A tryptophan set in a helix marked the binding site on the HTH CENPB-type domain of human Tigger transposable element-derived protein 2. Nanobody mutants were ranked against this target, each compared with the parent sequence, meaning the best design up to that point. Every structure and effect was computed, with nothing measured in a laboratory.

Target sequence: KRKSMKSSTYEELDRVMIEWFNQQKTDGIPVSGTICAKQAKFFFDALGMEGDFNASSGWLTRFKQRHGIPKAA

Starting nanobody sequence: DVQLVESGGGLVQAGGSLRLSCAASGFTFRDSLTYWGRQAPGKGREWVSGIGKGGAGTAYASSVKGRFTISRDNAKNTLYLQMNNLKPEDTALYYCAKLNDGGGSGFYWGQGTQVTVSS

Backbone model:
Amino acid sequence: KRKSMKSSTYEELDRVMIEWFNQQKTDGIPVSGTICAKQAKFFFDALGMEGDFNASSGWLTRFKQRHGIPKAA
Amino acid sequence: DVQLVESGGGLVQAGGSLRLSCAASGFTFRDSLTYWGRQAPGKGREWVSGIGKGGAGTAYASSVKGRFTISRDNAKNTLYLQMNNLKPEDTALYYCAKLNDGGGSGFYWGQGTQVTVSS
Repeated sequence: KRKSMKSSTYEELDRVMIEWFNQQKTDGIPVSGTICAKQAKFFFDALGMEGDFNASSGWLTRFKQRHGIPKAA
Repeated sequence: DVQLVESGGGLVQAGGSLRLSCAASGFTFRDSLTYWGRQAPGKGREWVSGIGKGGAGTAYASSVKGRFTISRDNAKNTLYLQMNNLKPEDTALYYCAKLNDGGGSGFYWGQGTQVTVSS
């Protein structure tokens, strides 16, 4: 499907987060919602993405859901 | 072939500074999101800093923010990490990484350069 410029930026975030998450699983490192949120913020900043990133963002919620990551306490 | 070769590590006293370099080849460096990570003995891998295409954005772990500065030189295909006010807790193997954008998955990692901070 065709993608917008904004959509392609979040695709990069999604791809890097998926690869990071898979690496954590391969290394046997548990990923909590808090760890996931911190890492997503790290990649968000490195990608130069605009706006506020927060733990309740729709993208982060869907990412956690797809990978069975519990909500942060 | 993607290659990432780190250098600039060594032994330094607490409070000192080091500048790490990562020489990159085998991909279009200026179009890549690149990172520094580290691993202390017996610990998991930590993402230290990252920098976007053309320096569009930078990220730092909270433990190094204000002390470390990531930069890139696209003419030299080189990623840098300036480390100031080093602490014993910064002792680790430091390596650079990029996301695999070819036919494989995961990240390409360098071999690493050792940083040891004595108290």

Residues were numbered sequentially along each chain, not by an antibody scheme. In the starting complex, binder framework residue W47 lay against that tryptophan, W20, and against target Q39, F42 and F43. Binder Y35 also met the two phenylalanines, and binder K53 formed a salt bridge with target E12. CDR2 sat beside target D45 and A46, while CDR3 covered target R15, V16, E19 and W20.

## Mutant 1

T58W in CDR2, with G106K and F107W in CDR3, gave a large predicted loss. In the parent sequence, T58 had grazed target D45 and A46, the G106 backbone had hydrogen-bonded to target E19, and F107 had rested on target E19 and W20. The mutant could not be placed reliably. All three side chains grew, suggesting crowding, but no single mutation could be blamed.

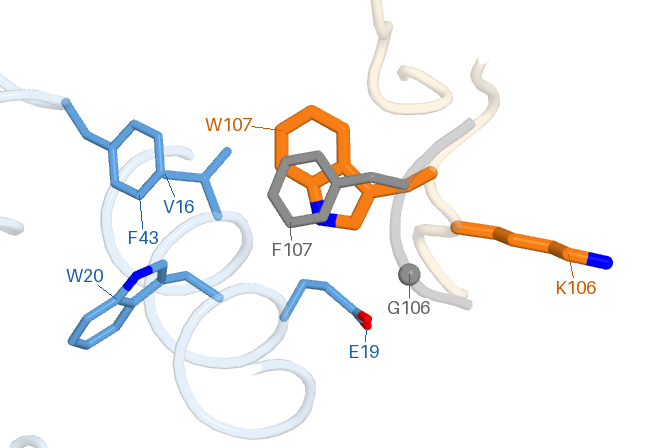
Binder F107W and G106K beside target V16, E19, W20 and F43, with old side chains gray, new ones orange and target residues blue. Only one of the repeated predictions is pictured each time, with dashes for its possible hydrogen bonds; a bond that most other predictions lack is treated as absent in the text.

## Mutant 2

S32Y and L33T in CDR1, with N100S in CDR3, were predicted to improve binding. Binder position 32 made no lasting contact before or after. L33 had met only target L47, whereas the shorter T33 fitted against target A46 as well. S100 merely brushed target R15, to which the N100 backbone had hydrogen-bonded. A closer fit at position 33 was plausible, though the effects were not separated. All three mutations were carried forward.

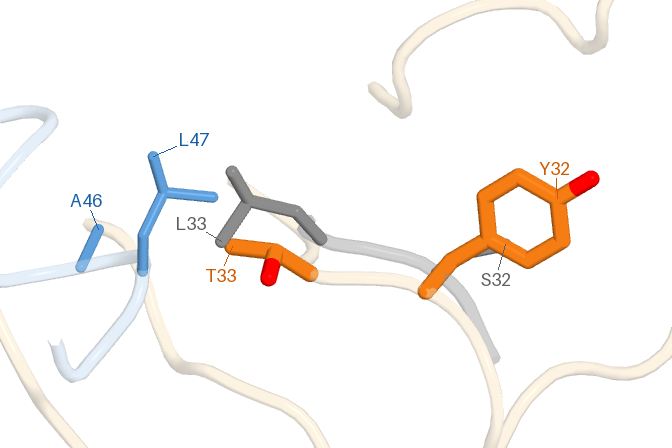
Binder L33T and S32Y with target A46 and L47.

## Mutant 3

S105D in CDR3 left predicted binding about the same and was not kept. Serine had skimmed target E19, and aspartate lightly touched both R15 and E19, whose opposite charges may have offset each other. Binder F107 also lost contact with target V16.

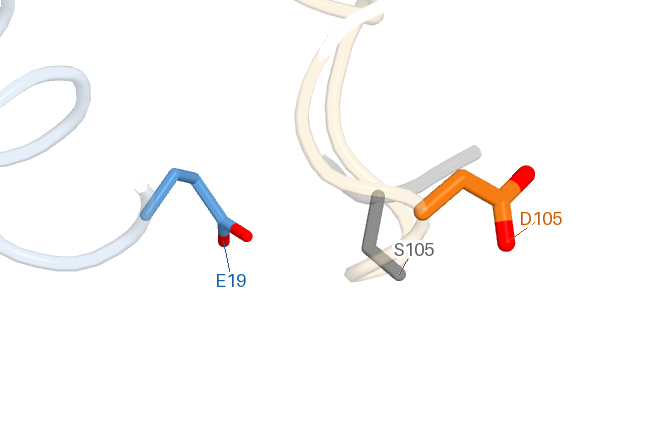
Binder S105D beside target E19.

## Mutant 4

G57Y in CDR2, with L99N and G106H in CDR3, was expected to reduce affinity sharply. G57 had grazed target D45, A46 and G48, L99 had lain across target R15, V16 and E19, and G106 had made its backbone bond to E19. No dependable binding arrangement emerged. Either the larger replacements for glycine or the loss of a hydrophobic side chain could have been responsible.

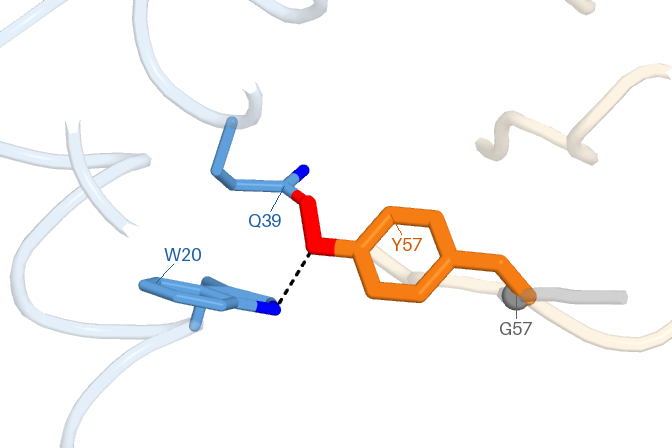
Binder G57Y with target W20 and Q39, the old binder overlaid on the new pose.

## Mutant 5

Together, T33L, A56R and S100G were expected to hurt. L33 met target A46 and L47 as threonine had, and CDR2 position 56 still had no steady partner. G100 turned a slight contact with target R15 into a backbone hydrogen bond, and binder R45 gained a hydrogen bond to target Q23. These contacts did not explain the loss.

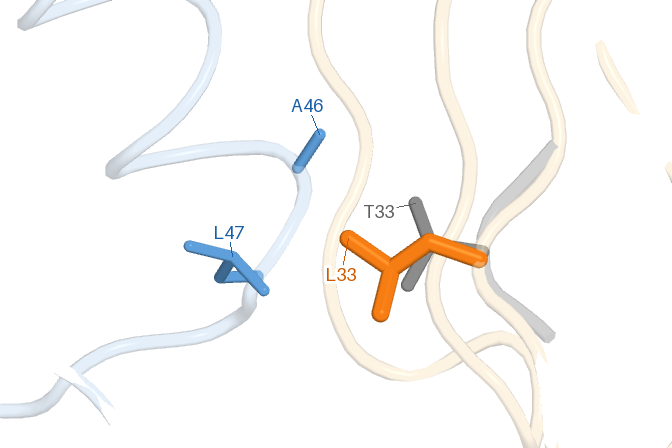
Binder T33L against target A46 and L47.

## Mutant 6

The CDR2 mutations I51M, A56V and T58N were predicted to be neutral and were not retained. Positions 51 and 58 kept their faint contacts around target A46, and V56 newly brushed target A46 and G48. Binder R45 gained packing and a hydrogen bond with target Q23 and a salt bridge with target D27, perhaps balancing the lost bond between binder G106 and target E19.

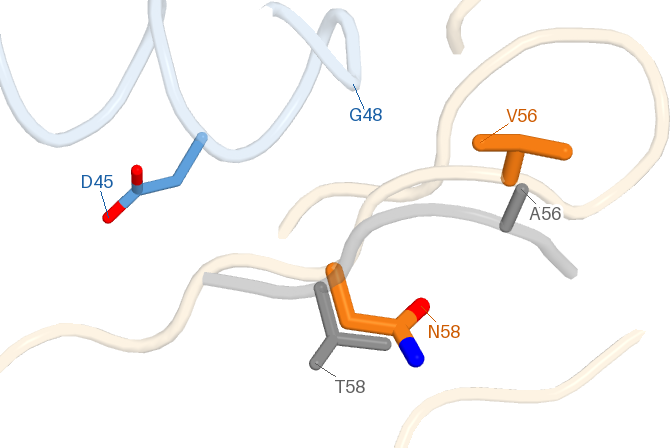
Binder T58N and A56V near target D45 and G48.

## Mutant 7

A59R in CDR2 was predicted to impair binding severely. Alanine had nestled against target F42, D45 and A46, but with arginine the complex could not be modelled with confidence. The space against this helix probably suited a methyl group and could not hold a long, charged side chain, even with an aspartate nearby.

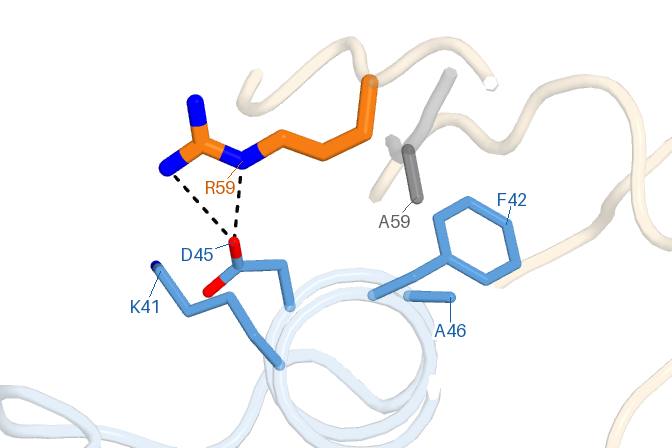
Binder A59R with target K41, F42, D45 and A46.

## Mutant 8

L99Y in CDR3 made little difference to expected affinity, so leucine stayed. Both residues covered target R15, V16 and E19, and tyrosine added a hydrogen bond to R15. Covering this patch apparently mattered more than the extra bond.

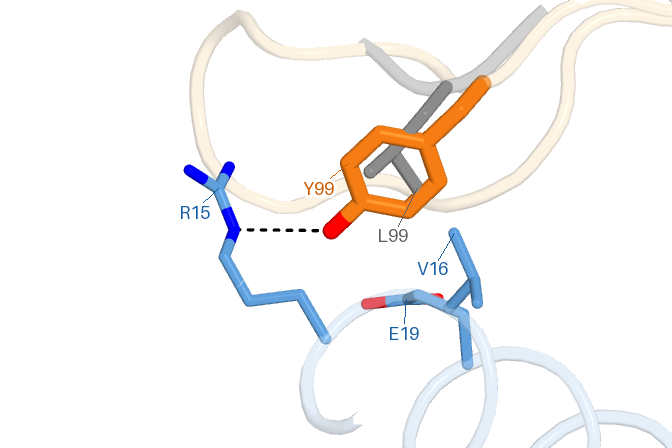
Binder L99Y against target R15, V16 and E19.

## Mutant 9

G52S in CDR2 produced a predicted gain. Serine preserved the backbone-to-backbone hydrogen bond with target A46 and added packing against target L47. Its small side chain probably filled space left empty by glycine without pushing the backbones apart. G52S joined the parent sequence.

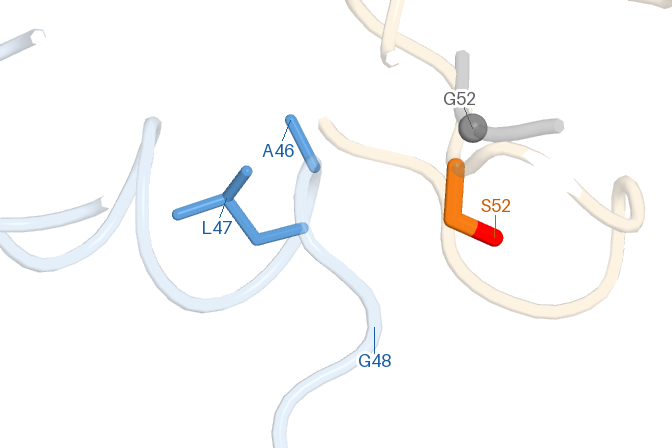
Binder G52S beside target A46, L47 and G48.

## Mutant 10

T33L alone was expected to hurt badly. Threonine had contacted target A46 and L47, whereas leucine met target K6 and L47. Binder Y35 lost target F42, and binder W47 lost target W20 and Q39. CDR1 instead engaged the target's N-terminal end: binder D31 formed a salt bridge with K1 and a backbone hydrogen bond to S4, while binder R30 came close to the like-charged K1. The longer leucine seemed to shift the nanobody away from the aromatic patch.

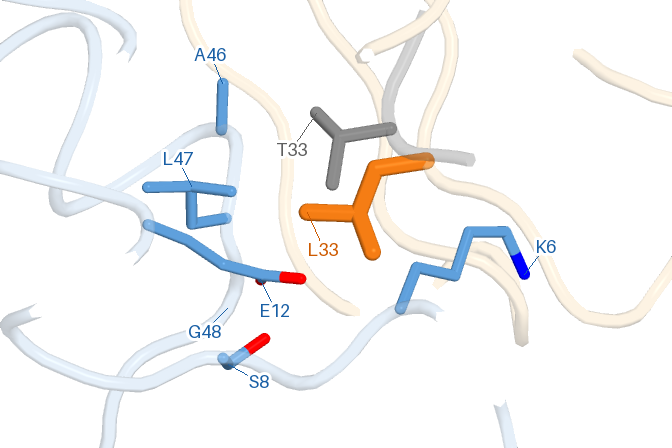
Binder T33L with target K6, S8, E12, A46, L47 and G48.

## Mutant 11

T33A was expected neither to help nor to hurt, and threonine was retained. Alanine only just reached target A46 and L47, and binder S100 lost the backbone bond to target R15 that it made in this parent sequence. Position 33 appeared to tolerate a smaller residue better than a larger one.

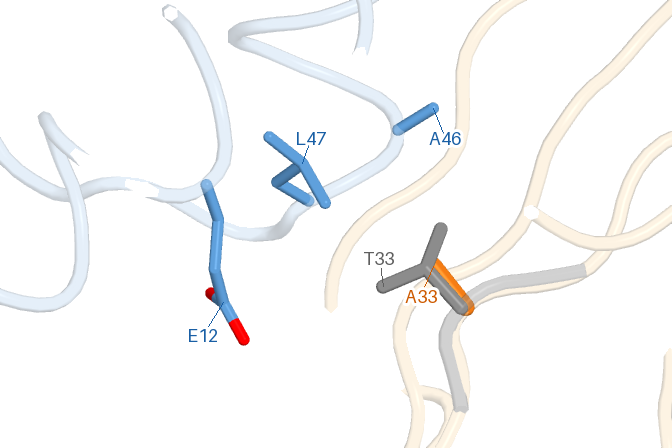
Binder T33A near target E12, A46 and L47.

## Mutant 12

With I51V in CDR2, predicted binding held level and the parent sequence stood. Either residue scarcely touched target A46. Binder K53 gained a hydrogen bond to target S8, while binder W47 lost its packing with target W20 and Q39.

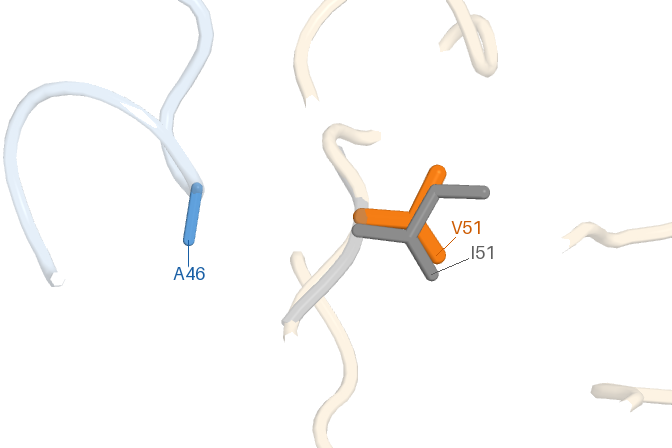
Binder I51V beside target A46.

## Mutant 13

S105N brought no clear predicted change and was set aside. The faint contact with target E19 disappeared, as did packing between binder W47 and target Q39. The serine side chain probably contributed little.

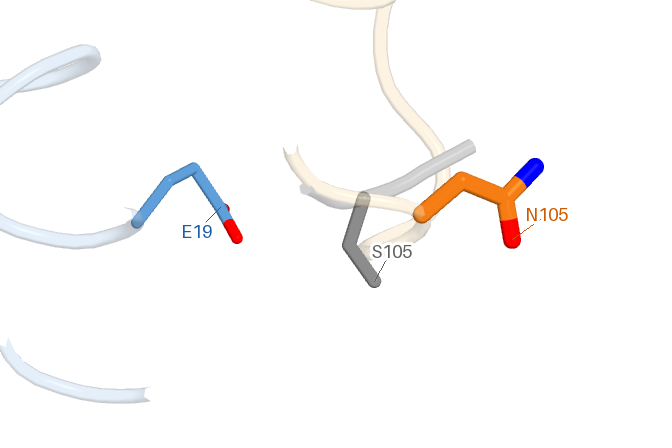
Binder S105N with target E19.

## Mutant 14

Combining S52T, A59Y and S105E led to a large predicted loss. S52 had bonded to target A46 and leaned on L47, A59 had fitted against target F42, D45 and A46, and S105 had skimmed target E19. The mutant's position on the target was uncertain. Excess bulk at position 59 would agree with A59R, but branching at 52 or repulsion between binder E105 and target E19 could also have contributed.

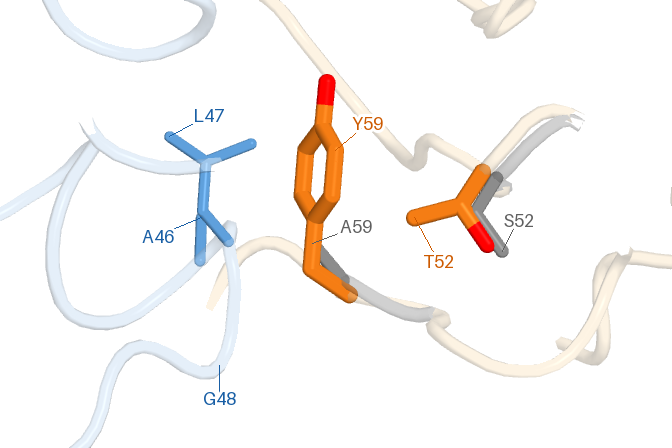
Binder A59Y and S52T with target A46, L47 and G48, the old binder overlaid on the new pose.

## Mutant 15

L99Y, now in the presence of S52, was again predicted to be neutral and was not adopted. Tyrosine covered target R15, V16 and E19 as leucine had, this time without a hydrogen bond. Binder W47 lost target W20, and binder S100 and G106 lost their backbone bonds to target R15 and E19, respectively. Why these losses cost so little was unclear.

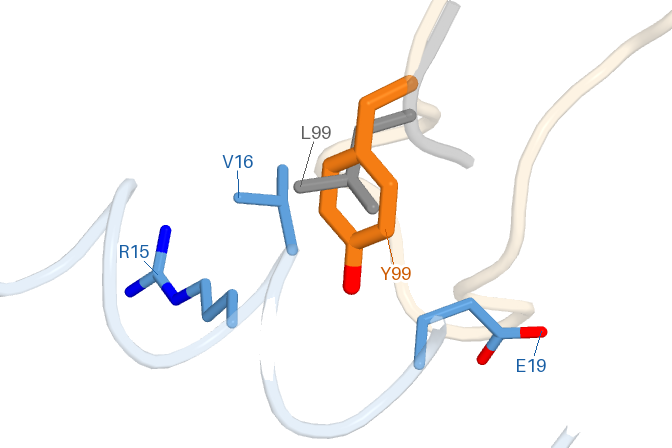
Binder L99Y beside target R15, V16 and E19.

## Mutant 16

T58N alone left expected affinity essentially unchanged, and T58 remained. Glancing contacts with target D45 and A46 gave way to a backbone-to-backbone hydrogen bond with D45. Any benefit may have been cancelled as binder W47 parted from target W20 and Q39.

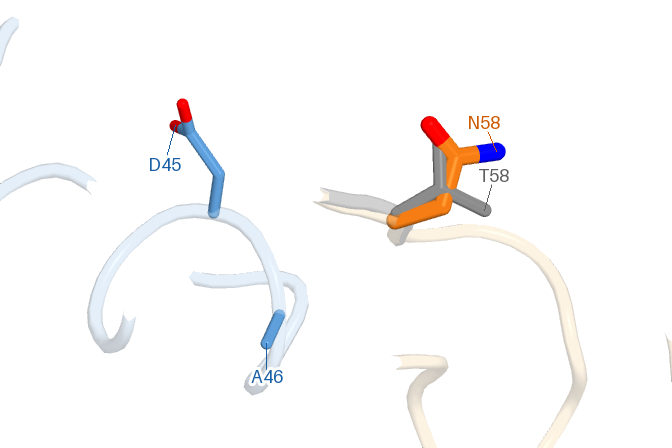
Binder T58N beside target D45 and A46.

## Mutant 17

I51L had no appreciable effect on predicted binding and was not kept. Leucine, like isoleucine, only grazed target A46, consistent with a peripheral position that accepted several hydrophobic shapes.

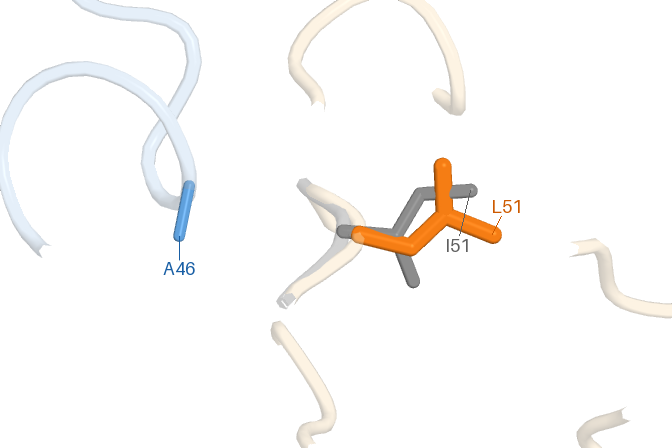
Binder I51L near target A46.

## Mutant 18

G103P in CDR3 was expected to enhance affinity. Glycine had made no persistent contact, and proline lightly touched target R15 and E19. Such slight contacts hardly explained the gain, but proline restricts the backbone and may have steadied this glycine-rich loop against the helix. The mutation was kept.

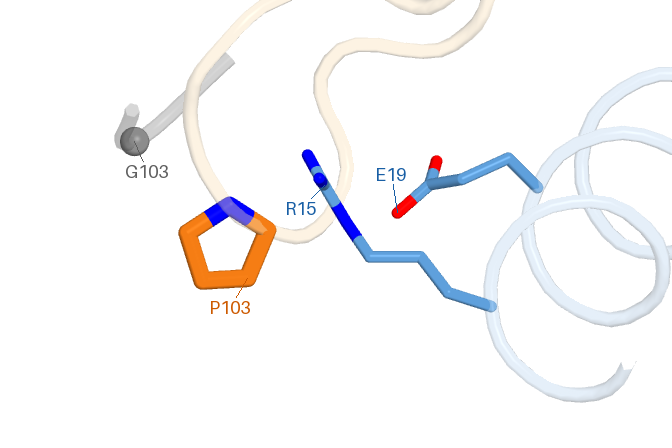
Binder G103P with target R15 and E19, the old binder overlaid on the new pose.

## The highest-ranked design

Mutant 18, carrying S32Y, L33T, G52S, N100S and G103P, ranked best overall. It represented a large predicted gain over the start, with an interface modelled at moderate confidence.

Final sequence: DVQLVESGGGLVQAGGSLRLSCAASGFTFRDYTTYWGRQAPGKGREWVSGISKGGAGTAYASSVKGRFTISRDNAKNTLYLQMNNLKPEDTALYYCAKLSDGPGSGFYWGQGTQVTVSS

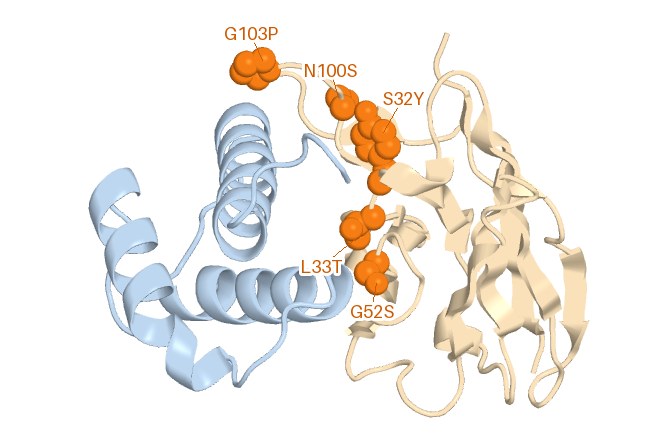
The whole final complex, with the target pale blue, the binder pale orange and side chains that differ from the start as orange spheres.

## What the predictions favored

The predictions favored a hydrophobic center, with binder Y35, W47 and F107 together covering target W20, F42 and F43. Leucine or tyrosine served equally at binder position 99, over target R15, V16 and E19. Polar contacts lay around this center. Binder K53 paired with target E12, and a CDR3 containing P103 made backbone hydrogen bonds from S100 and G102 to target R15, and from G104 and G106 to target E19.

Against target D45, A46 and L47, small binder residues were preferred: threonine or alanine at 33, serine at 52 and alanine at 59. Here the backbones of binder S52 and T58 bonded to those of target A46 and D45. Binder positions 51, 58 and 105 tolerated modest substitutions without benefit, and extra hydrogen bonds did not reliably improve predicted binding. The clearest things to avoid were leucine at binder position 33 and arginine at 59. Larger residues at 52, 57, 106 and 107, aromatic ones at 58 and 59, asparagine at 99 and glutamate at 105 also accompanied large predicted losses, but were tested only in combinations.